User: The target is the bacterial large ribosomal subunit protein bL21: MFAIIQTGGKQVKVTEGQEIYVEKLDVEAGDTFEFTEVLATSDKIGHPYVEGAKVVAEVIKQGRQRKIIVFKYKRRKNYRRKQGHRQAYTKLVVKSIQG

The starting minibinder is: GMSLEEYEEELEFEMDYLDTLENILEIVADYIEELKREGSPAARREERIAKRAYRSFRRTERRVRRMVERMEREFERREREAHQ

Predicted complex (target, then binder):
């Protein structure tokens, strides 16, 4: 059984027991977090959300991704400069899919 | 009943939903292929939801098309009235 949740502007497929990385949430390690923006499950498709469905997860940690620096020579004038940043994330483990 | 502004907001919502359904279809298709590679019998069960997602996509696409056509007729009407 799976669910597809909307979080951080992205659609993320989850299954029970799966460890997932999502856009930073205002939570602490050990917290229980409920994703209520469920777009689809094995049984239902939402418009856009499946009413009454939720994905219950436990927060494992907060973290930041490694910085990736890409050096590019411009092929055209005014081409974009390099961008480097460390994206903050929240790691969770999916405990249950309800609904 | 809806004002033009309300209608435009509903159209924007349906267009966003159509994009979401397209993403859902890709995600579900990938998951079904994964299940098939593993030899899992769950692949068959998950094909049911893929069919439902596809039907929702087609229904929403038709709705968006009708809404766009109605908006185009309304804009044309307003332009004619503004130039009388």
């Amino acid at each position: 059984m799976f669910a597809i949740i909307q979080t951080g502007g992205k659609q993320v497929k989850v299954t029970e027991g799966q460890e997932i990385y999502v856009e930073k949430l205002d939570v602490e390690a050990g917290d229980t977090f409920e994703f209520t923006e469920v777009l689809a499950t094995s049984d239902k498709i939402g418009h856009p959300y499946v009413e009454g469905a939720k994905v219950v997860a436990e927060v494992i940690k907060q973290g930041r991704q490694r910085k990736i620096i890409v050096f590019k020579y411009k092929r055209r004038k005014n081409y974009r400069r390099k961008q480097g940043h460390r994206q903050a994330y929240t790691k969770l483990v999916v405990k249950s899919i309800q609904g | 009943g809806m004002s033009l502004e309300e209608y435009e907001e509903e159209l924007e919502f349906e267009m966003d939903y159509l994009d979401t359904l397209e993403n859902i279809l890709e995600i579900v298709a990938d998951y079904i292929e994964e299940l098939k590679r593993e030899g899992s019998p769950a692949a068959r069960r998950e094909e049911r939801i893929a069919k439902r997602a596809y039907r929702s996509f087609r229904r929403t696409e038709r709705r968006v098309r009708r809404m766009v056509e109605r908006m185009e007729r309304e804009f044309e009407r307003r332009e004619r009235e503004a130039h009388q």

Where do they meet?

Reply: Two binder helices lie against the target's strands, around Ile4, Gln11, Lys13 and Leu39, and against its loops, at Phe2 and from Ser42 to Pro48. Every structure and binding outcome here is computed, not measured.

User: What if Tyr7 goes to Phe, Asp19 to Glu and Arg52 to Lys?

Reply: Together they are predicted to strengthen binding, giving a new working design. The contacts do not show why: positions 7 and 19 have no steady partner, and Lys52 keeps arginine's hydrogen bond to the target's Asp43 backbone.

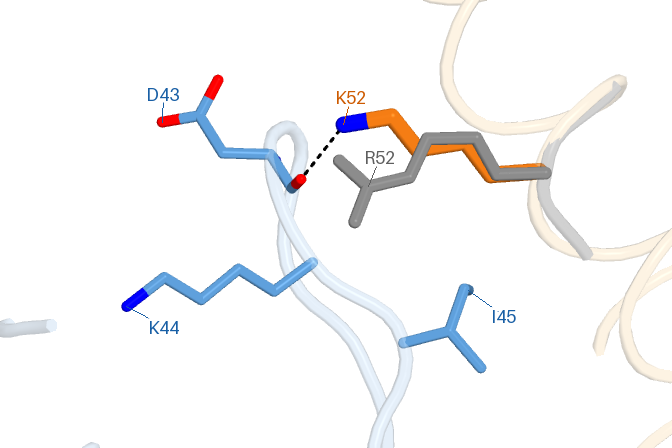
Arg52 (gray) to Lys (orange), with target Asp43, Lys44 and Ile45 in blue. Dashes in these pictures mark polar contacts in a single prediction; the description keeps to bonds found in a majority of the models.

User: And Glu14 to Ser, in helix 1?

Reply: This is expected to help greatly, and it is kept. Glu14 by now only grazes target His47, and serine has no lasting contact. The benefit may be indirect: binder Tyr17 gains a hydrogen bond to His47, and binder Leu21 settles against target Ile45.

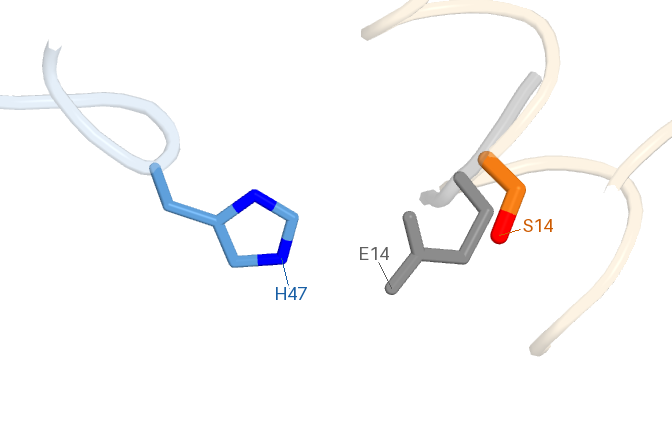
Glu14 to Ser, with target His47.

User: What about Ser14 to Glu, Glu38 to Asp and Lys52 to Arg?

Reply: The combination is predicted to stabilize the complex and becomes the working design. Glu14 now hydrogen-bonds to target His47, and binder Phe13 returns to that ring; positions 38 and 52 have no steady partner. Since removing Glu14 is also favored in the previous design, glutamate cannot simply take the credit.

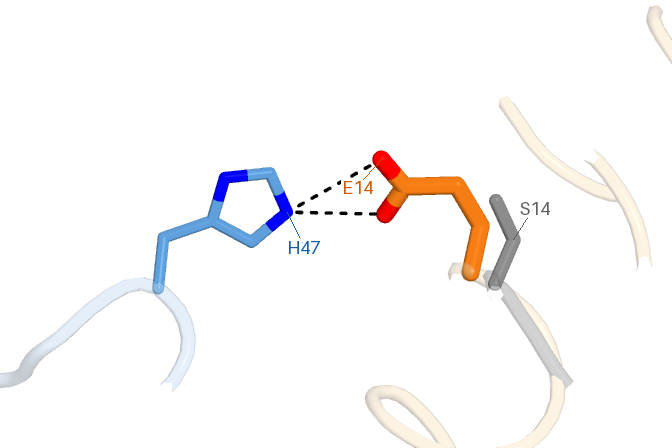
Ser14 to Glu, with target His47.

User: Ile24 to Thr?

Reply: Binding is predicted to weaken, so isoleucine stays. From helix 1 it rests on target Ile4 and Leu39, while threonine reaches only Ile4. A smaller, more polar side chain probably suits this hydrophobic patch less well.

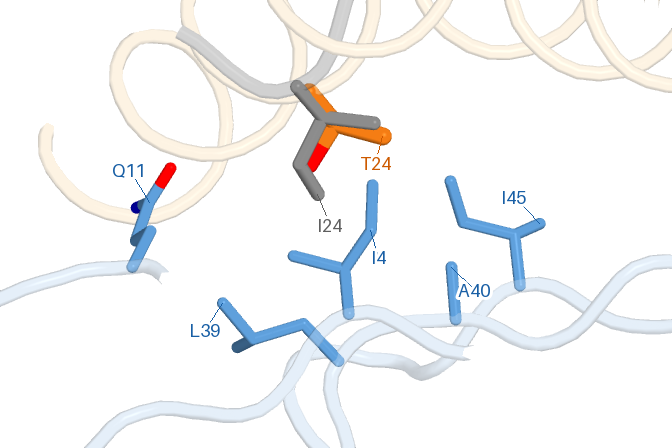
Ile24 to Thr, with target Ile4 and Leu39.

User: In helix 2, how about Ile49 to Tyr, Ala53 to Asn and Thr60 to Ile?

Reply: By the model, this design is far less likely to bind. Tyr49 leans on target Ser42, Asn53 hydrogen-bonds to the target's Thr41 backbone, and position 60 trades target Ile45 for His47. Meanwhile, binder Phe13 and Glu14 lose His47, which may outweigh those gains.

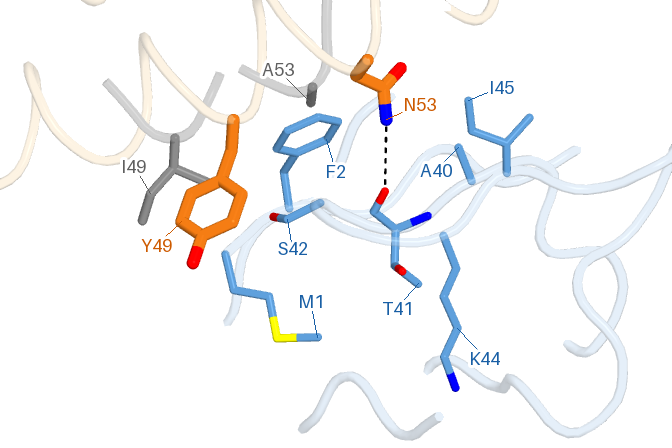
Ala53 to Asn and Ile49 to Tyr, with target Phe2, Thr41 and Ser42.

User: Ile27 to Leu, Tyr31 to Asn and Phe57 to Trp?

Reply: They are predicted to destabilize the complex severely. In the working design, Ile27 meets target Gln11 and Lys13, Tyr31 meets target Phe2 and Lys13, and Phe57 meets target Phe2, Ala40 and Ile45. The variant cannot be placed reliably, so its contacts offer no explanation.

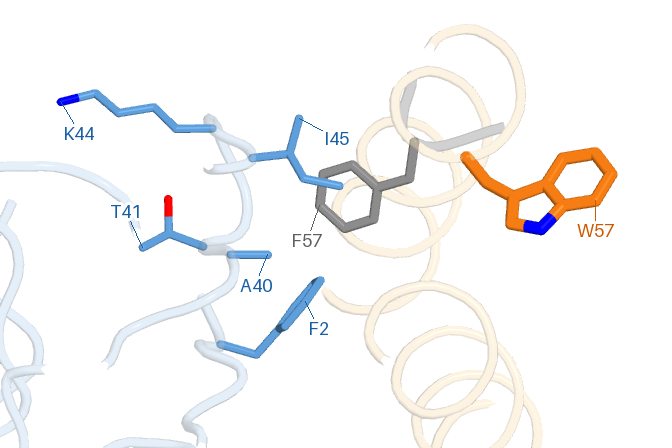
Phe57 to Trp, overlaid on the earlier pose, with target Phe2, Ala40 and Ile45.

User: What does Ala29 to Leu do?

Reply: Predicted binding is about the same, and alanine stays. Neither side chain engages the target steadily from this helix 1 position.

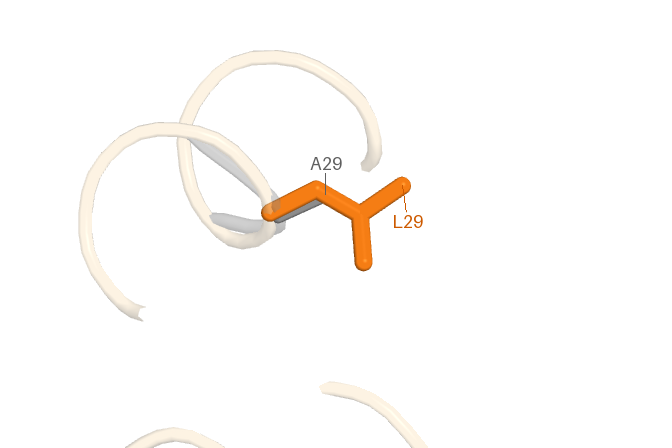
Ala29 to Leu, with no target residue close enough to draw.

User: Thr20 to Tyr, Ala53 to Ser and Phe57 to Ala?

Reply: These are expected to hurt badly. Tyr20 keeps target Leu39 and exchanges Gln11 for Gln6 and Pro48, while Ser53 hydrogen-bonds to the target's Ser42 backbone. Ala57 loses target Phe2 and Ala40 and only skims Ile45. Lost hydrophobic cover or added bulk at 20 could be responsible.

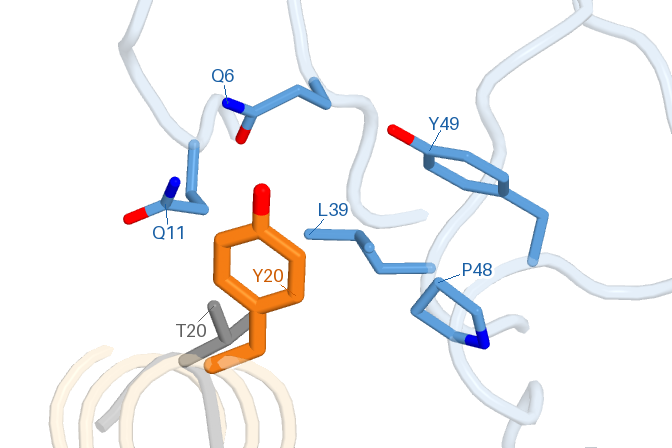
Thr20 to Tyr, with target Gln6, Gln11, Leu39 and Pro48.

User: And Tyr31 to Phe, Glu46 to Tyr and Ile49 to Asn?

Reply: The model makes this design less likely to bind. Phe31 preserves the contacts with target Phe2 and Lys13. Tyr46 loses glutamate's hydrogen bond to the target's Met1 backbone, and Asn49 gives up a faint contact with target Ser42, so the cost may lie in helix 2.

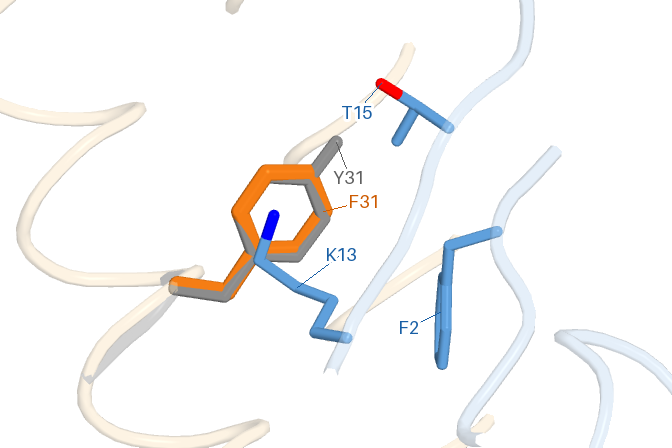
Tyr31 to Phe, with target Phe2, Lys13 and Thr15.

User: Tyr17 to Phe, in helix 1?

Reply: The change is expected to be neutral, and tyrosine stays. Both rings lie against target Gly46, His47 and Pro48. The hydroxyl's hydrogen bond to the Gly46 backbone disappears, so it seems dispensable.

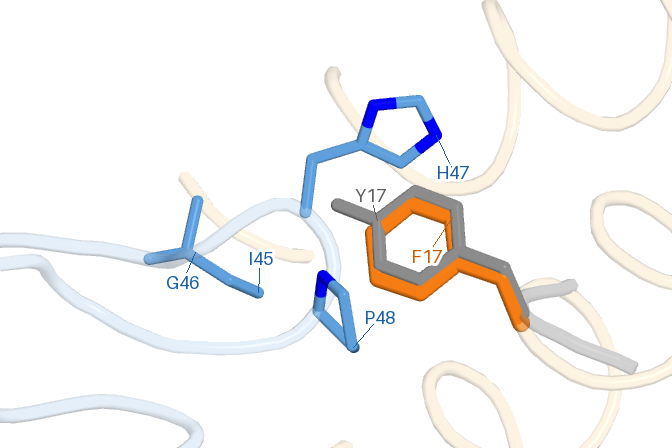
Tyr17 to Phe, with target Gly46, His47 and Pro48.

User: Tyr17 to Gln?

Reply: That is predicted to weaken binding. Glutamine still touches target His47 and Pro48 but loses Gly46. A flexible polar chain probably covers this loop less well than a flat ring.

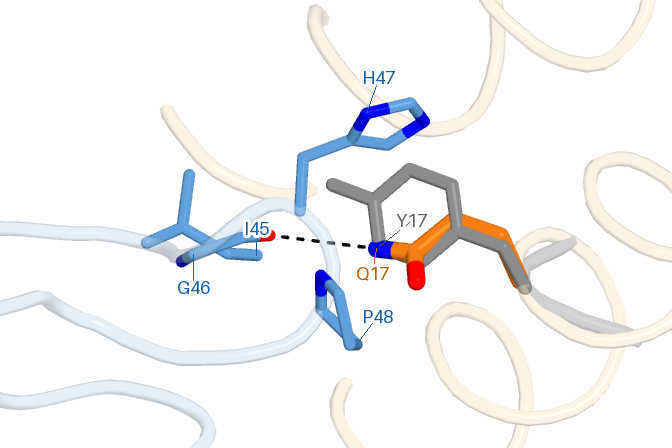
Tyr17 to Gln, with target Gly46, His47 and Pro48.

User: Tyr17 to Asp?

Reply: Aspartate is predicted to destabilize the complex greatly. Only a glancing contact with target Pro48 survives. It is probably too short to span the loop, and its charge costly to bury.

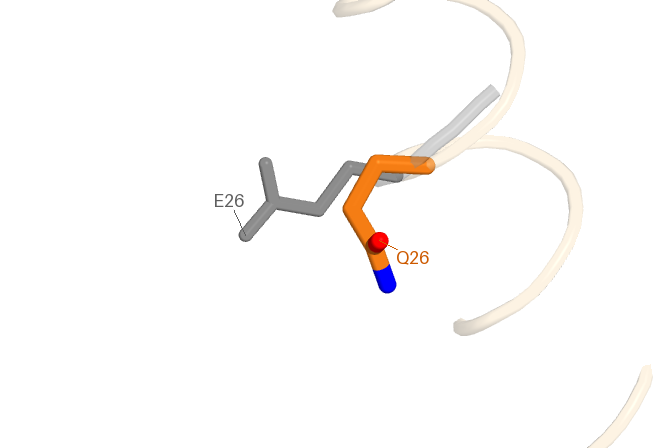
Tyr17 to Asp, with target Gly46, His47 and Pro48.

User: How about Glu26 to Gln, Asp38 to Glu and Pro41 to Arg?

Reply: Binding is predicted to weaken sharply. None of these positions holds the target before or after, so the cause is unclear. Elsewhere, binder Leu21 loses target Ile45, binder Ala53 loses target Phe2, and binder Glu46 moves its hydrogen bond from target Met1 to Ser42, suggesting a shifted fit.

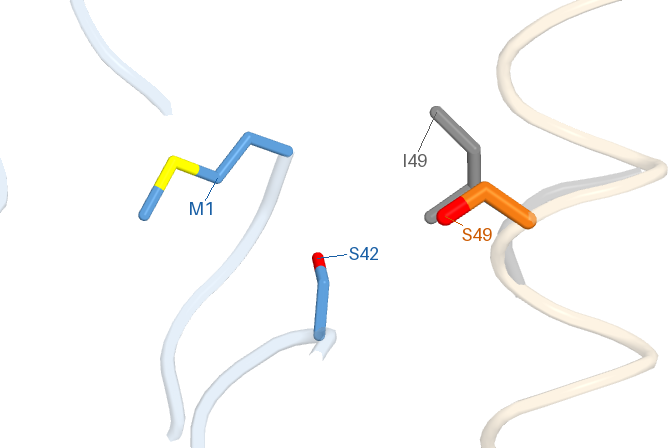
Glu26 to Gln, with no target residue close enough to draw.

User: Pro41 to Glu, Ile49 to Ser and Glu69 to Arg?

Reply: By the model, this design is about as likely to bind, and it is not adopted. Serine, like isoleucine, merely brushes target Ser42, and the other positions have no steady partner.

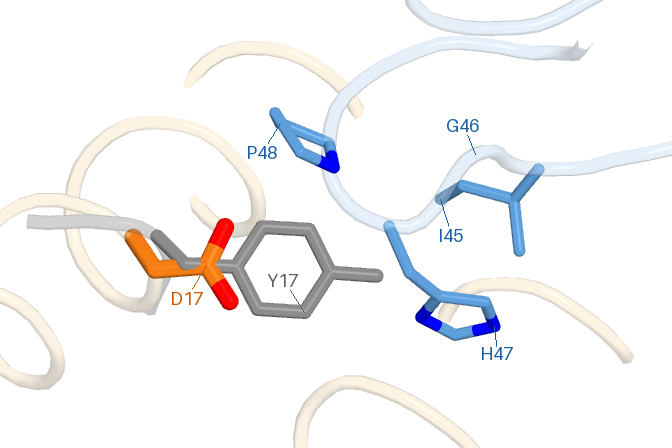
Ile49 to Ser, with target Met1 and Ser42.

User: Phe57 to Leu, in helix 2?

Reply: Predicted stability hardly moves, and phenylalanine stays. Leucine keeps target Ile45 but loses Phe2 and Ala40, and binder Leu21 slips off Ile45. A sizeable aliphatic side chain appears sufficient here.

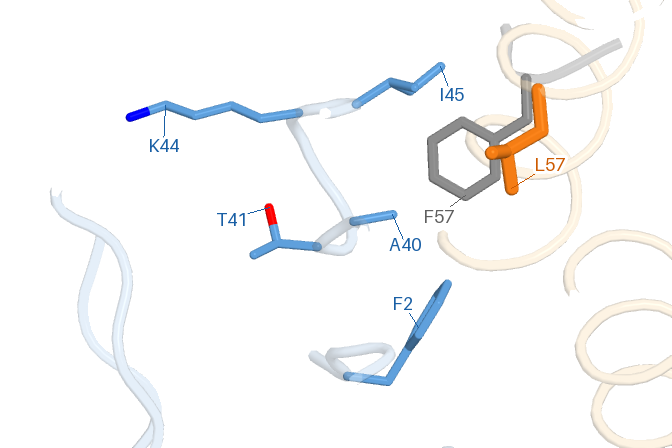
Phe57 to Leu, with target Phe2, Ala40 and Ile45.

User: Pro41 to Glu, Thr60 to Val and Glu69 to Arg?

Reply: They are expected neither to help nor to hurt, so the working design stands. Valine, similar in size to threonine, touches target Ile45 more lightly, and positions 41 and 69 remain outside the interface.

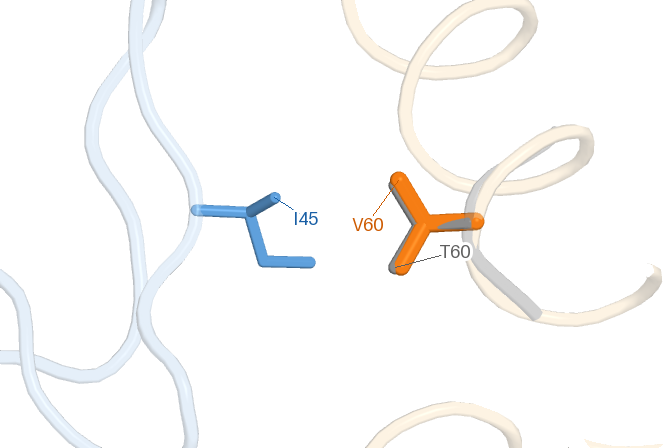
Thr60 to Val, with target Ile45.

User: What about Glu14 to Lys, Tyr17 to His and Val28 to Leu?

Reply: This design is much less likely to bind, by the model. Leu28 keeps valine's contact with target Phe2, but positions 14 and 17 let go of the target's Gly46 to Pro48 stretch, and binder Phe13 loses target His47. Release of that loop is a plausible cause.

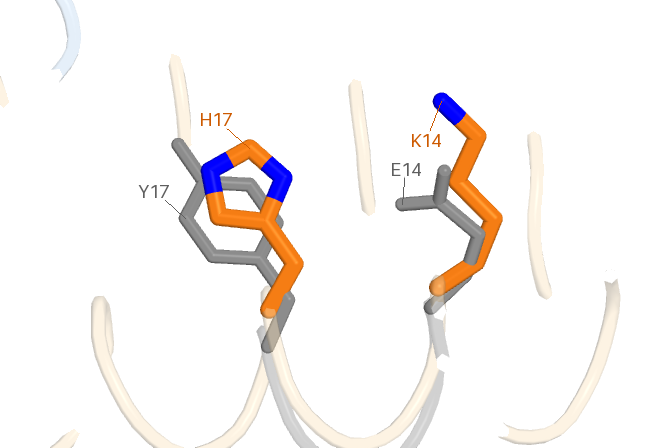
Tyr17 to His and Glu14 to Lys, with the old binder overlaid on the new pose and no target residue close enough to draw.

User: Glu14 to Asn, Ala53 to Ile and Phe57 to Ile?

Reply: These are predicted to destabilize the complex. Ile53 adds target Lys44, but Ile57 keeps only target Ile45, and Asn14 lacks the hydrogen bond to target His47. Binder Phe13 also leaves that loop and Tyr17 loosens its hold, which may contribute.

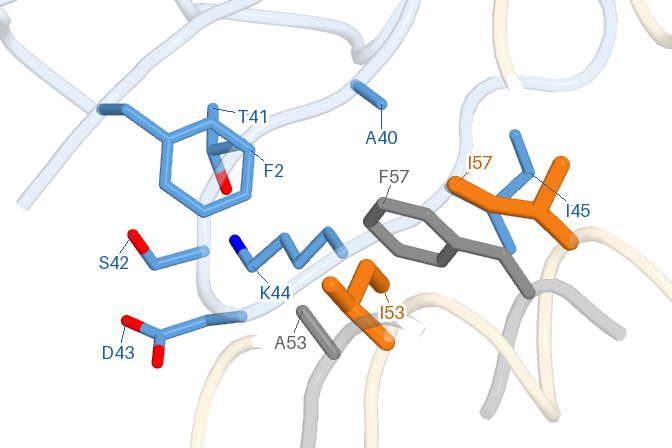
Ala53 to Ile and Phe57 to Ile, with target Phe2, Lys44 and Ile45.

User: Which design is best overall?

Reply: It is the working design from the third set of changes: GMSLEEFEEELEFEMDYLETLENILEIVADYIEELKRDGSPAARREERIAKRAYRSFRRTERRVRRMVERMEREFERREREAHQ

It is predicted to bind far more strongly than the start. Its net changes, Tyr7 to Phe, Asp19 to Glu and Glu38 to Asp, make no steady target contact, so their effect is presumably indirect.

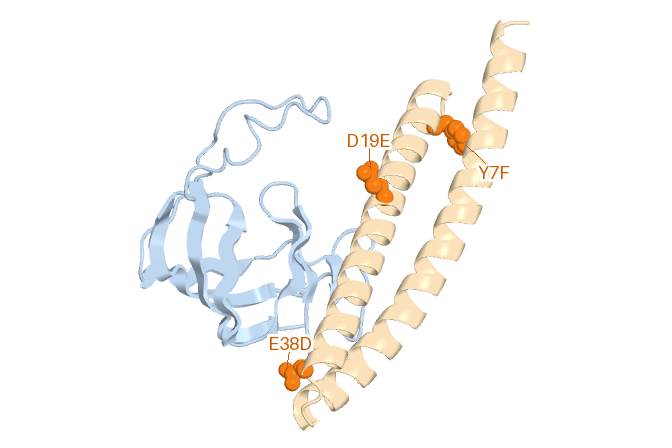
The final complex, with the target pale blue, the binder pale orange and side chains that differ from the start as orange spheres.

User: What does this target want from a binder?

Reply: The predictions favor an aromatic ring, Tyr or Phe, at binder position 17 against target Gly46 to Pro48, and hydrophobic Ile24 over target Ile4 and Leu39. Position 57 accepts Phe or Leu against target Ile45. The best design also holds target His47 with Phe13 and Glu14, and surrounds target Phe2 with Val28, Tyr31 and Ala53, though their individual contributions are uncertain.

The predictions disfavor Gln and especially Asp at 17, Thr at 24, and combinations that add contacts elsewhere while loosening the target's His47 loop. Even changes outside the interface can shift predicted binding substantially.